# Nanobody mutants against a Piscirickettsiaceae tetratricopeptide repeat protein

The target is a tetratricopeptide repeat protein from Piscirickettsiaceae: METPTNAISQSVSQQAQAAFVAGDHAEALSLLKQAIETDPNHPTWGLDLARMTFQTGRLAKAKAILASLPKSQRTTHEAKTLSTLFQFSEIIADAPEMNNLKDTLQQNPNHLESLYQLAAYWMLHHQIEKAMDCLLQSIRFDKTDRGGRAQQLLLAIFTLLQDDHPQQINAYRRQLQGILF

The starting nanobody, numbered sequentially along its chain, is: QVQLVESVGGLVQPGDSLRLSCAASGPTHSIVAMAWFRQVPGKEREFVSHISSEGITNYADSVEGRFTISRDSAKRTVYLQMNTLAPEDTAAYYCAALYFFSFFPSRLEDYASWGQGTLVTVSS

This is the structural model for those sequences.
């Protein structure tokens, strides 16, 4: 498809995205729900529904949708991406505002909870390098904090981006290796 | 449908400053970030700068320290202040809007709304 204004033919996913971009969130979700009723095993419509539901701020519903999908869909790269984003969104649910976290870290640069929460804010604001830096800093100070959760999140990010950004991810892997070994 | 309109660019001398604006109209509540990209004829469109709905900024290495992205939520406008312009900054500049999560603000495929572009020429 060349542009959104070209009305020749669009997939259900493209139609739902166009409705969402136009501000018609309820229409976008309805299109996907109707499509899923006609073909529950379609490989992407359930994932699209979970993603758009998440973008409307309804984390609990987005998680339920993702969990309801067949295993073949739940193991895809997109499903793993969504699952990782949901984990970051849970971290900030009760977190202080981002500026308060930055202020805390100016006074105490190794405050582990603030590093962990700031990483989630960076991730959710499209600043993945800053998120990885915060996670690395947390691991450098105490790699066992929260049962090693910062490392688990960092490794999940590596898995998601390794194929598309190998040089950048390899640089971060080397930094992590230097901390752990 | 969201519409993005860039201000008029210009012809400037090396070392000059120029400010671009991008006005967004329509149902803008779905926008999670705004960005500037640029394109030299014959080359791929490249990332310049990004600002999230929370005001968090990111810059390409080639412009960091010289360019500043900012926004005015009341006017639904994003600005690009370009200082210390060099001939290498000559390009068509495009405003873009992001509606869904993206791992990197530089991934142009993730932007669903685009302005028509505005030409900035820095004489050599």
């Amino acid at each position: 498809m060349e542009t959104p204004t070209n009305a020749i033919s669009q997939s259900v996913s493209q139609q739902a995205q166009a409705a969402f971009v136009a501000g018609d969130h309820a229409e976008a979700l309805s299109l996907l729900k109707q499509a899923i009723e006609t073909d529950p095993n379609h490989p992407t419509w359930g994932l699209d529904l979970a993603r758009m539901t998440f973008q409307t701020g309804r984390l609990a519903k987005a998680k339920a949708i993702l969990a309801s999908l067949p295993k073949s869909q739940r193991t895809t790269h997109e499903a793993k991406t969504l699952s990782t984003l949901f984990q970051f969104s849970e971290i900030i649910a009760d977190a202080p505002e981002m500026n308060n976290l930055k202020d805390t870290l100016q006074q105490n640069p190794n405050h582990l909870e603030s590093l962990y929460q700031l990483a989630a804010y960076w991730m959710l604001h499209h600043q993945i390098e800053k998120a990885m830096d915060c996670l690395l800093q947390s691991i450098r100070f105490d790699k066992t904090d929260r049962g090693g959760r910062a490392q688990q999140l960092l490794l999940a990010i590596f898995t998601l981006l390794q194929d598309d950004h190998p040089q950048q991810i390899n640089a971060y892997r080397r930094q992590l290796q230097g901390i752990l070994f | 449908q969201v519409q993005l309109v860039e201000s008029v660019g210009g012809l400037v001398q090396p070392g000059d400053s120029l400010r671009l604006s991008c006005a967004a109209s329509g149902p803008t509540h779905s926008i999670v970030a705004m960005a500037w990209f640029r394109q030299v004829p014959g080359k791929e469109r490249e990332f310049v700068s990004h600002i999230s709905s929370e005001g968090i900024t990111n810059y390409a290495d080639s412009v960091e320290g010289r360019f500043t992205i900012s926004r005015d939520s009341a006017k639904r406008t994003v600005y690009l202040q370009m200082n210390t312009l060099a001939p290498e900054d000559t390009a068509a500049y495009y405003c873009a809007a992001l509606y869904f999560f993206s791992f990197f603000p530089s991934r142009l495929e993730d932007y669903a709304s685009w302005g028509q572009g505005t030409l900035v020429t820095v004489s050599s």

All structures and binding outcomes here are computer predictions, not measurements.

## 1. V32L

The binder's V32, in CDR1, only grazes target Q55 and H126. With leucine, predicted affinity increases, and this mutant becomes the working design. L32 merely brushes target Q55, so the contacts do not explain the gain.

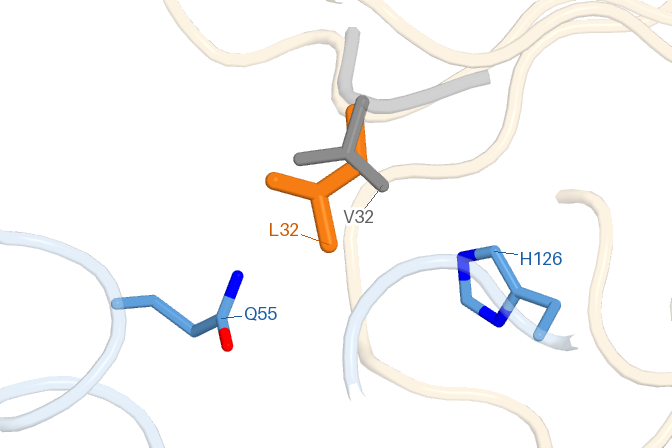
V32L beside target Q55 and H126, with the old side chain gray, the new one orange and target residues blue. These views use one predicted model apiece and draw its polar contacts as dashes; the text follows the consensus of the predictions, so the two can differ.

## 2. I56N

In CDR2, I56 rests against target M98, W122, H125 and Q127. Asparagine brings a large predicted loss, so I56 stays. The mutant cannot be placed reliably on the target, perhaps because a polar amide replaces hydrophobic packing poorly.

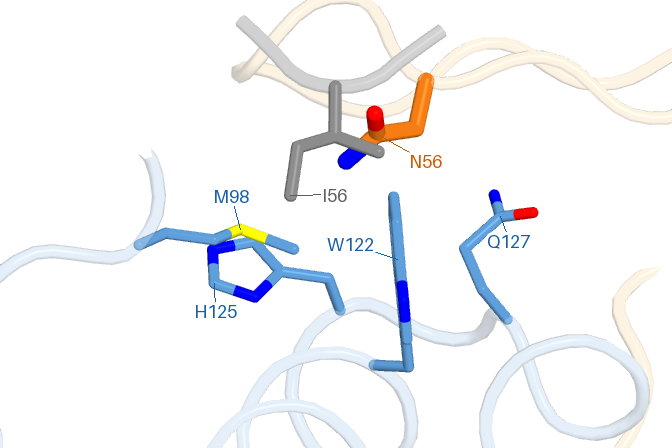
I56N with target M98, W122, H125 and Q127.

## 3. F103D

F103, in CDR3, lies against a largely nonpolar helical patch of the target: T81, M123, I128, L160 and L161. Predicted affinity decreases sharply with aspartate, and the mutation is dropped. No dependable binding mode emerges; burying a charge among these side chains is probably costly.

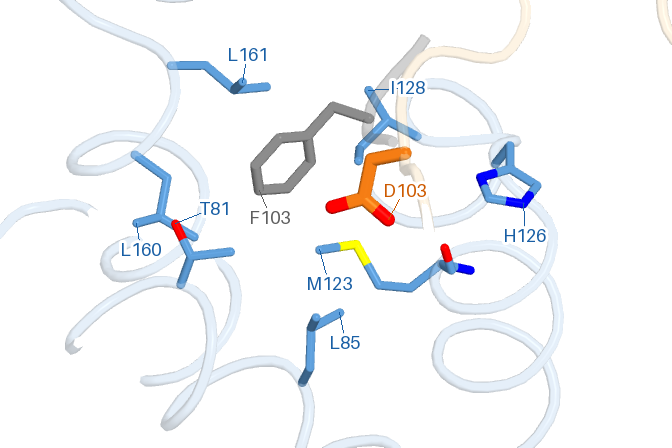
F103D laid onto the earlier design's pose, near target T81, M123, I128, L160 and L161.

## 4. E54N, F101L and F103M

E54 in CDR2 touches target H125, F101 in CDR3 meets target L85, M123, L124 and H126, and F103 covers the nonpolar patch. Together the mutations give a large predicted loss, and none is kept. The modelled complex is uncertain. Removing both aromatic rings may weaken packing, but no single mutation can be blamed.

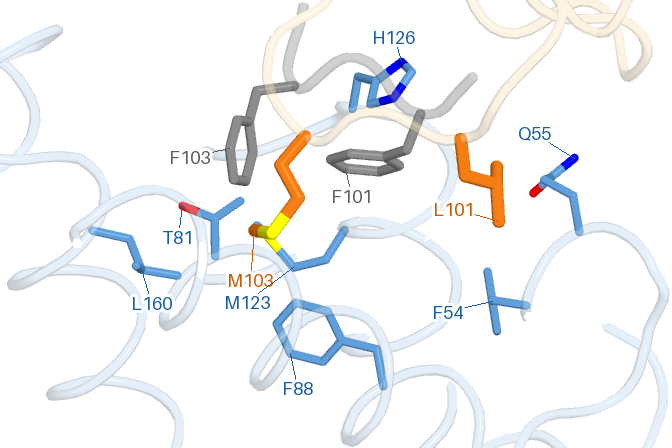
F103M and F101L near target T81, F88, M123, H126 and L160.

## 5. I56N, F103L and F104N

Along with I56 and F103, this mutant changes CDR3's F104, which contacts target I128, L161 and H165. Predicted affinity falls steeply, leaving the working design as it is. There is no trustworthy structure to inspect, though I56N, so damaging alone, could account for the result.

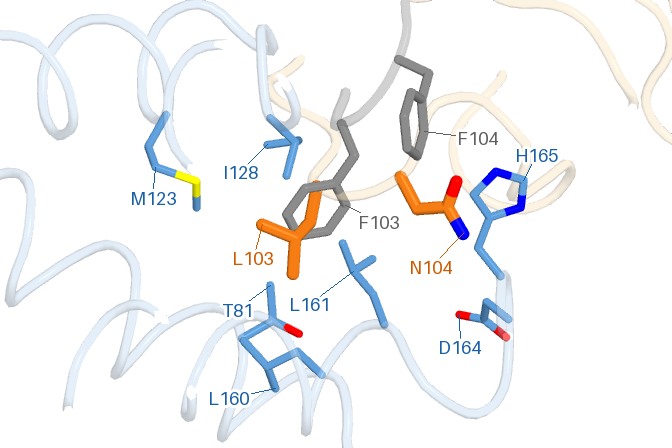
F103L and F104N near target M123, I128, L161 and H165.

## 6. S30A

S30 in CDR1 hydrogen-bonds to target H25 and the backbone of target F20. Alanine produces a predicted loss and is set aside. A30 only skims target F20, V21 and H25, and the missing hydroxyl is a likely cause. Binder I56 also loses contact with target M98 and W122.

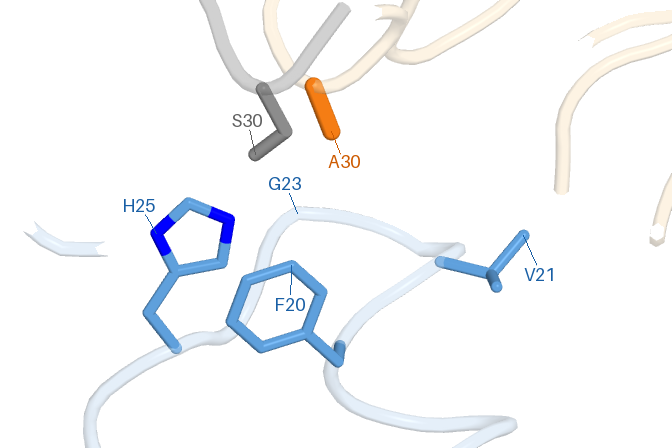
S30A with target F20, V21, G23 and H25.

## 7. F103L

Leucine now replaces F103 on the nonpolar patch with no accompanying mutation. Predicted affinity is about the same, and the working design keeps F103. L103 retains packing with target I128 and L160, while binder S102 loses its backbone hydrogen bond to target H126. A smaller hydrophobic side chain seems tolerable here.

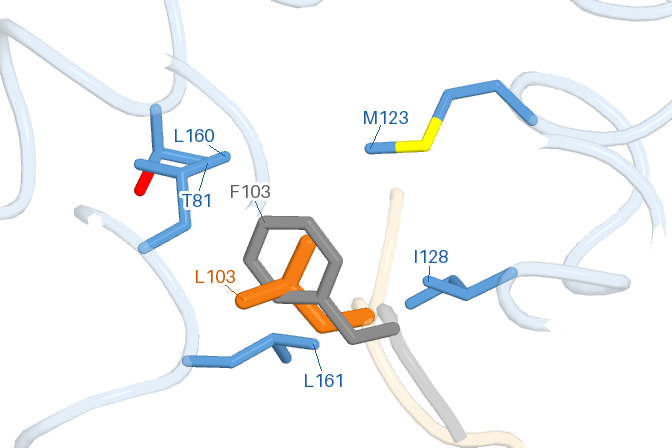
F103L with target T81, M123, I128, L160 and L161.

## 8. F103W

The same phenylalanine, spanning the patch from target T81 to L161, becomes tryptophan. The result is a predicted gain, and W103 joins the working design. It hydrogen-bonds to the backbone of target T81 and newly reaches target T84, L85, F88 and L124. The larger ring system plausibly fills the space between helices better.

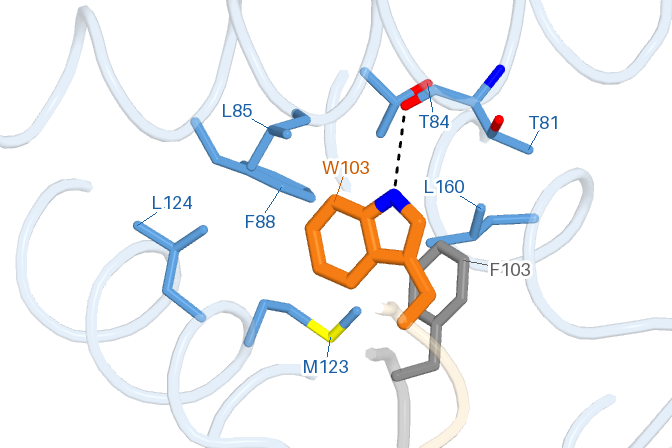
F103W with target T81, T84, L85, F88, M123, L124 and L160.

## 9. S30H, I56S and F104Y

In the working design, S30 now sits loosely near target F20 and H25, I56 contacts target H125 and Q127, and F104 meets target L161 and D164. Predicted affinity decreases, so none of these mutations carries forward.

H30 hydrogen-bonds to target H25 and Y104 to target Q168, but S56 keeps only target Q127. The new bonds may not repay the lost packing, although the individual effects cannot be separated.

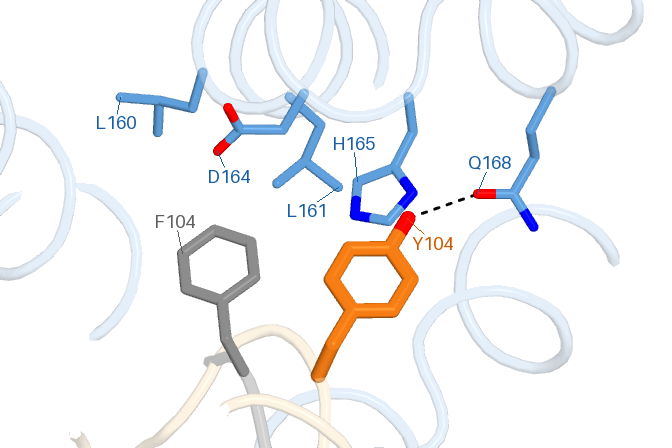
F104Y with target L161, D164, H165 and Q168.

## 10. F101W

F101 currently leans on target L85 and L124. Tryptophan leaves predicted affinity essentially unchanged and is not adopted here. W101 adds packing with target T81, M123 and H126 and a hydrogen bond to the M123 backbone. However, binder W103 loses its bond to target T81 and its contact with T84 and L85, so the changes may cancel.

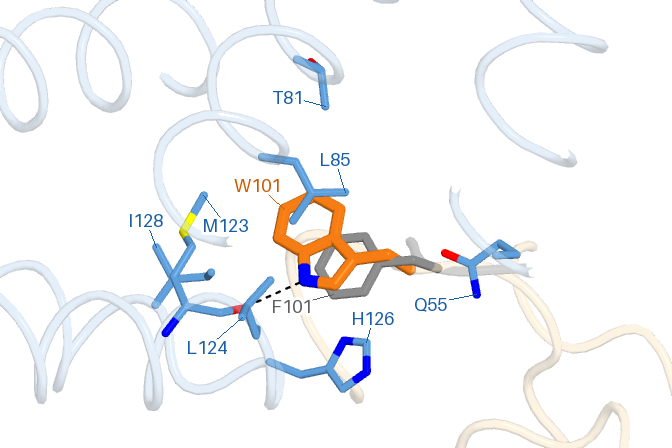
F101W with target T81, L85, M123, L124 and H126.

## 11. A33L

A33 in CDR1 makes no consistent contact with the target. Leucine yields neither a clear predicted gain nor a loss, so the working design stands. L33 reaches target H126, but that contact appears insufficient alone.

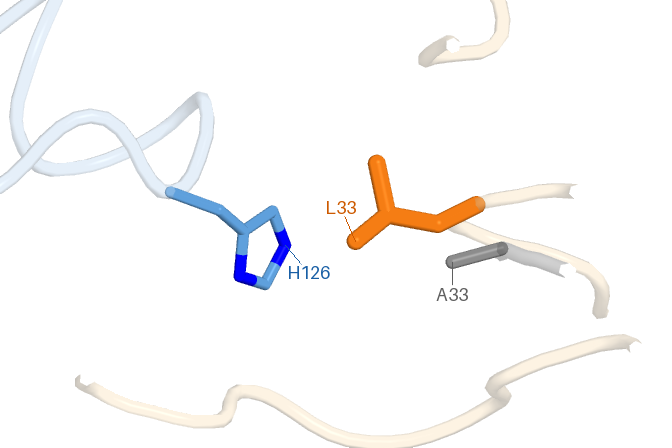
A33L beside target H126.

## 12. A33L, S52N and F101W

The previous two mutations are combined with a change at CDR2's S52, which lightly touches target H125. Predicted affinity increases, and all three enter the working design.

N52 hydrogen-bonds to target H125, L33 meets target H126, and W101 again bonds to the target's M123 backbone amid broad packing. Asparagine's longer reach may make the difference, but S52N is not tested alone and could depend on its partners.

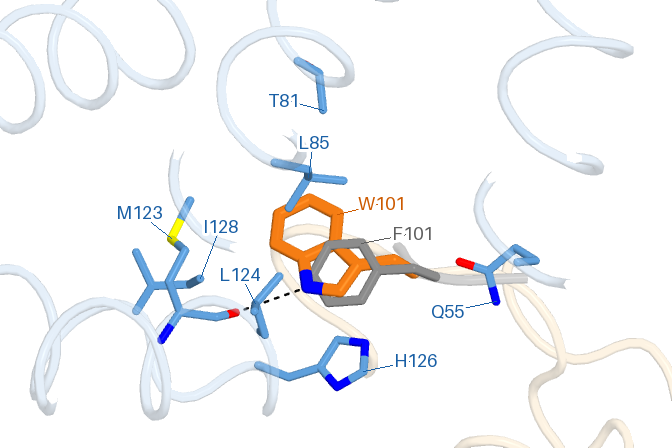
F101W in the triple mutant, with target L85, M123, L124, H126 and I128.

## 13. F104L

F104 now lies against target L161 and H165. Leucine gives a predicted gain and is carried forward. L104 contacts target D164 and H165, where a helix gives way to a loop. A smaller side chain may fit there more easily, though the contacts offer no clear explanation.

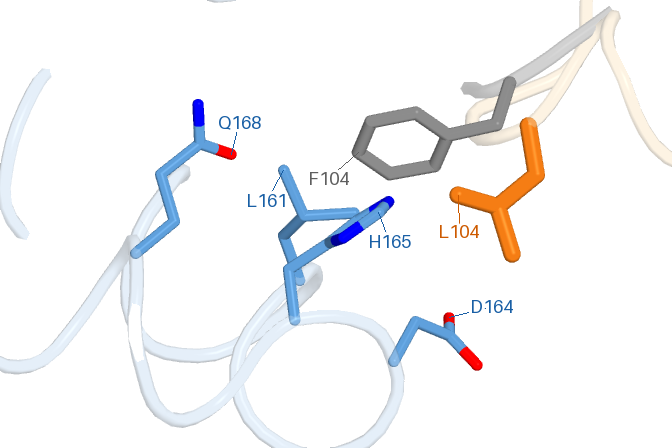
F104L with target L161, D164, H165 and Q168.

## 14. L104N

The leucine beside target D164 and H165 is exchanged for asparagine, similar in size but polar. Predicted affinity holds roughly steady, and L104 stays. N104 makes only glancing contact with target H165, suggesting that close packing here contributes little.

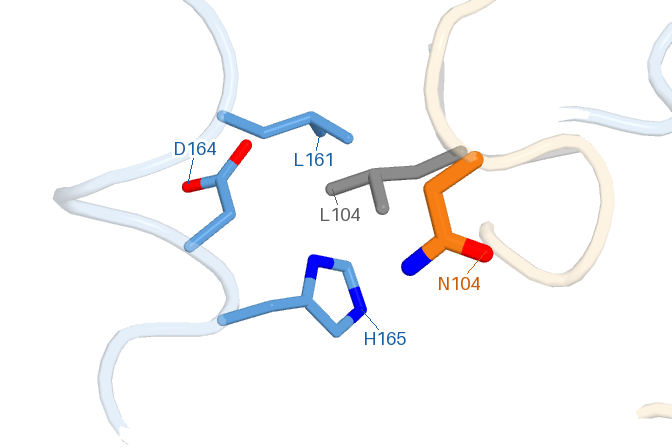
L104N with target L161, D164 and H165.

## 15. W101T

W101 nestles among target T81, L85, M123, L124, H126 and I128 and bonds to the M123 backbone. Threonine causes a large predicted loss and is discarded. The mutant's position on the target is uncertain; so short a side chain probably cannot fill the space the rings occupy.

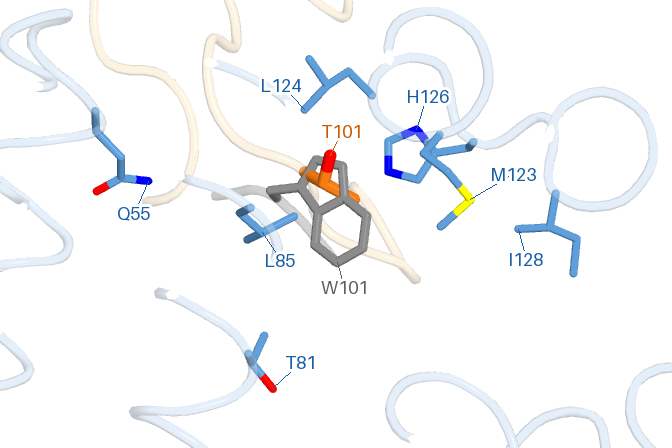
W101T with target T81, L85, M123, L124, H126 and I128.

## 16. Y99V

Y99 in CDR3 rests on target V21, and its backbone hydrogen-bonds to target Q55. With valine, predicted affinity decreases, so tyrosine remains. V99 preserves both interactions and adds target F20. The cost may lie elsewhere: although CDR2 gains contacts, binder S30 loses its bond to target H25, and binder L33 and F100 lose packing with target H126 and R51, respectively.

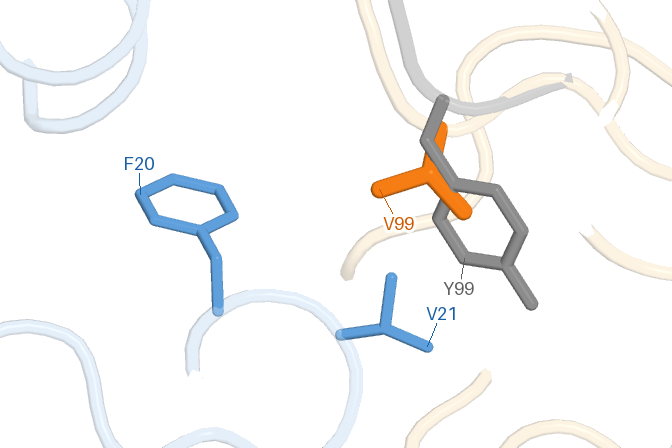
Y99V with target F20 and V21.

## 17. F100Q

CDR3's F100 sits among the target's helical residues Q17, F20, R51, M52 and Q55. A predicted loss follows with glutamine, which is not kept. Q100 touches and hydrogen-bonds to target R51 alone, apparently a poor trade for the ring's broad packing.

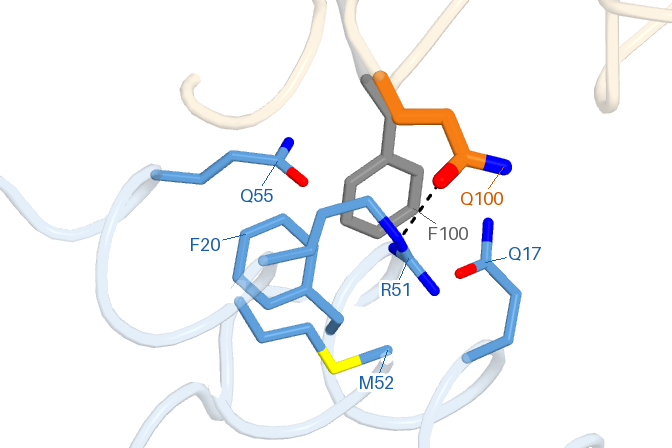
F100Q with target Q17, F20, R51, M52 and Q55.

## What this target wants from a binder

The best design carries V32L, A33L, S52N, F101W, F103W and F104L. It shows a large predicted gain over the start, and its interface is modelled with confidence.

Its sequence is: QVQLVESVGGLVQPGDSLRLSCAASGPTHSILLMAWFRQVPGKEREFVSHINSEGITNYADSVEGRFTISRDSAKRTVYLQMNTLAPEDTAAYYCAALYFWSWLPSRLEDYASWGQGTLVTVSS

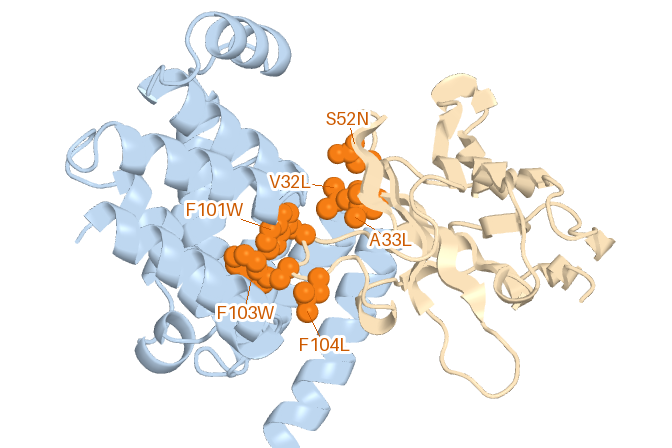
The final complex, with the target pale blue, the binder pale orange and side chains that differ from the start as orange spheres.

The predictions favor an aromatic CDR3 at the heart of the interface. Binder Y99 and F100 cover the target surface around F20, V21 and R51, while binder W101 and W103 occupy the nonpolar region around target L85, M123, I128 and L160. Position 103 does best with tryptophan and tolerates phenylalanine or leucine. At 101, phenylalanine and tryptophan perform alike when swapped alone.

Around this core, the predictions favor hydrophobic I56, a serine at binder position 30 able to bond to target H25, and leucine at 32. Binder L33 and N52, facing target H126 and H125, are favored in combination with W101. At binder position 104, leucine is preferred to phenylalanine, and asparagine does about as well as leucine.

The predictions argue against aspartate at binder position 103, threonine at 101, glutamine at 100, valine at 99 and asparagine at 56. More generally, they suggest that a new hydrogen bond is unlikely to repay the loss of broad nonpolar packing on this target.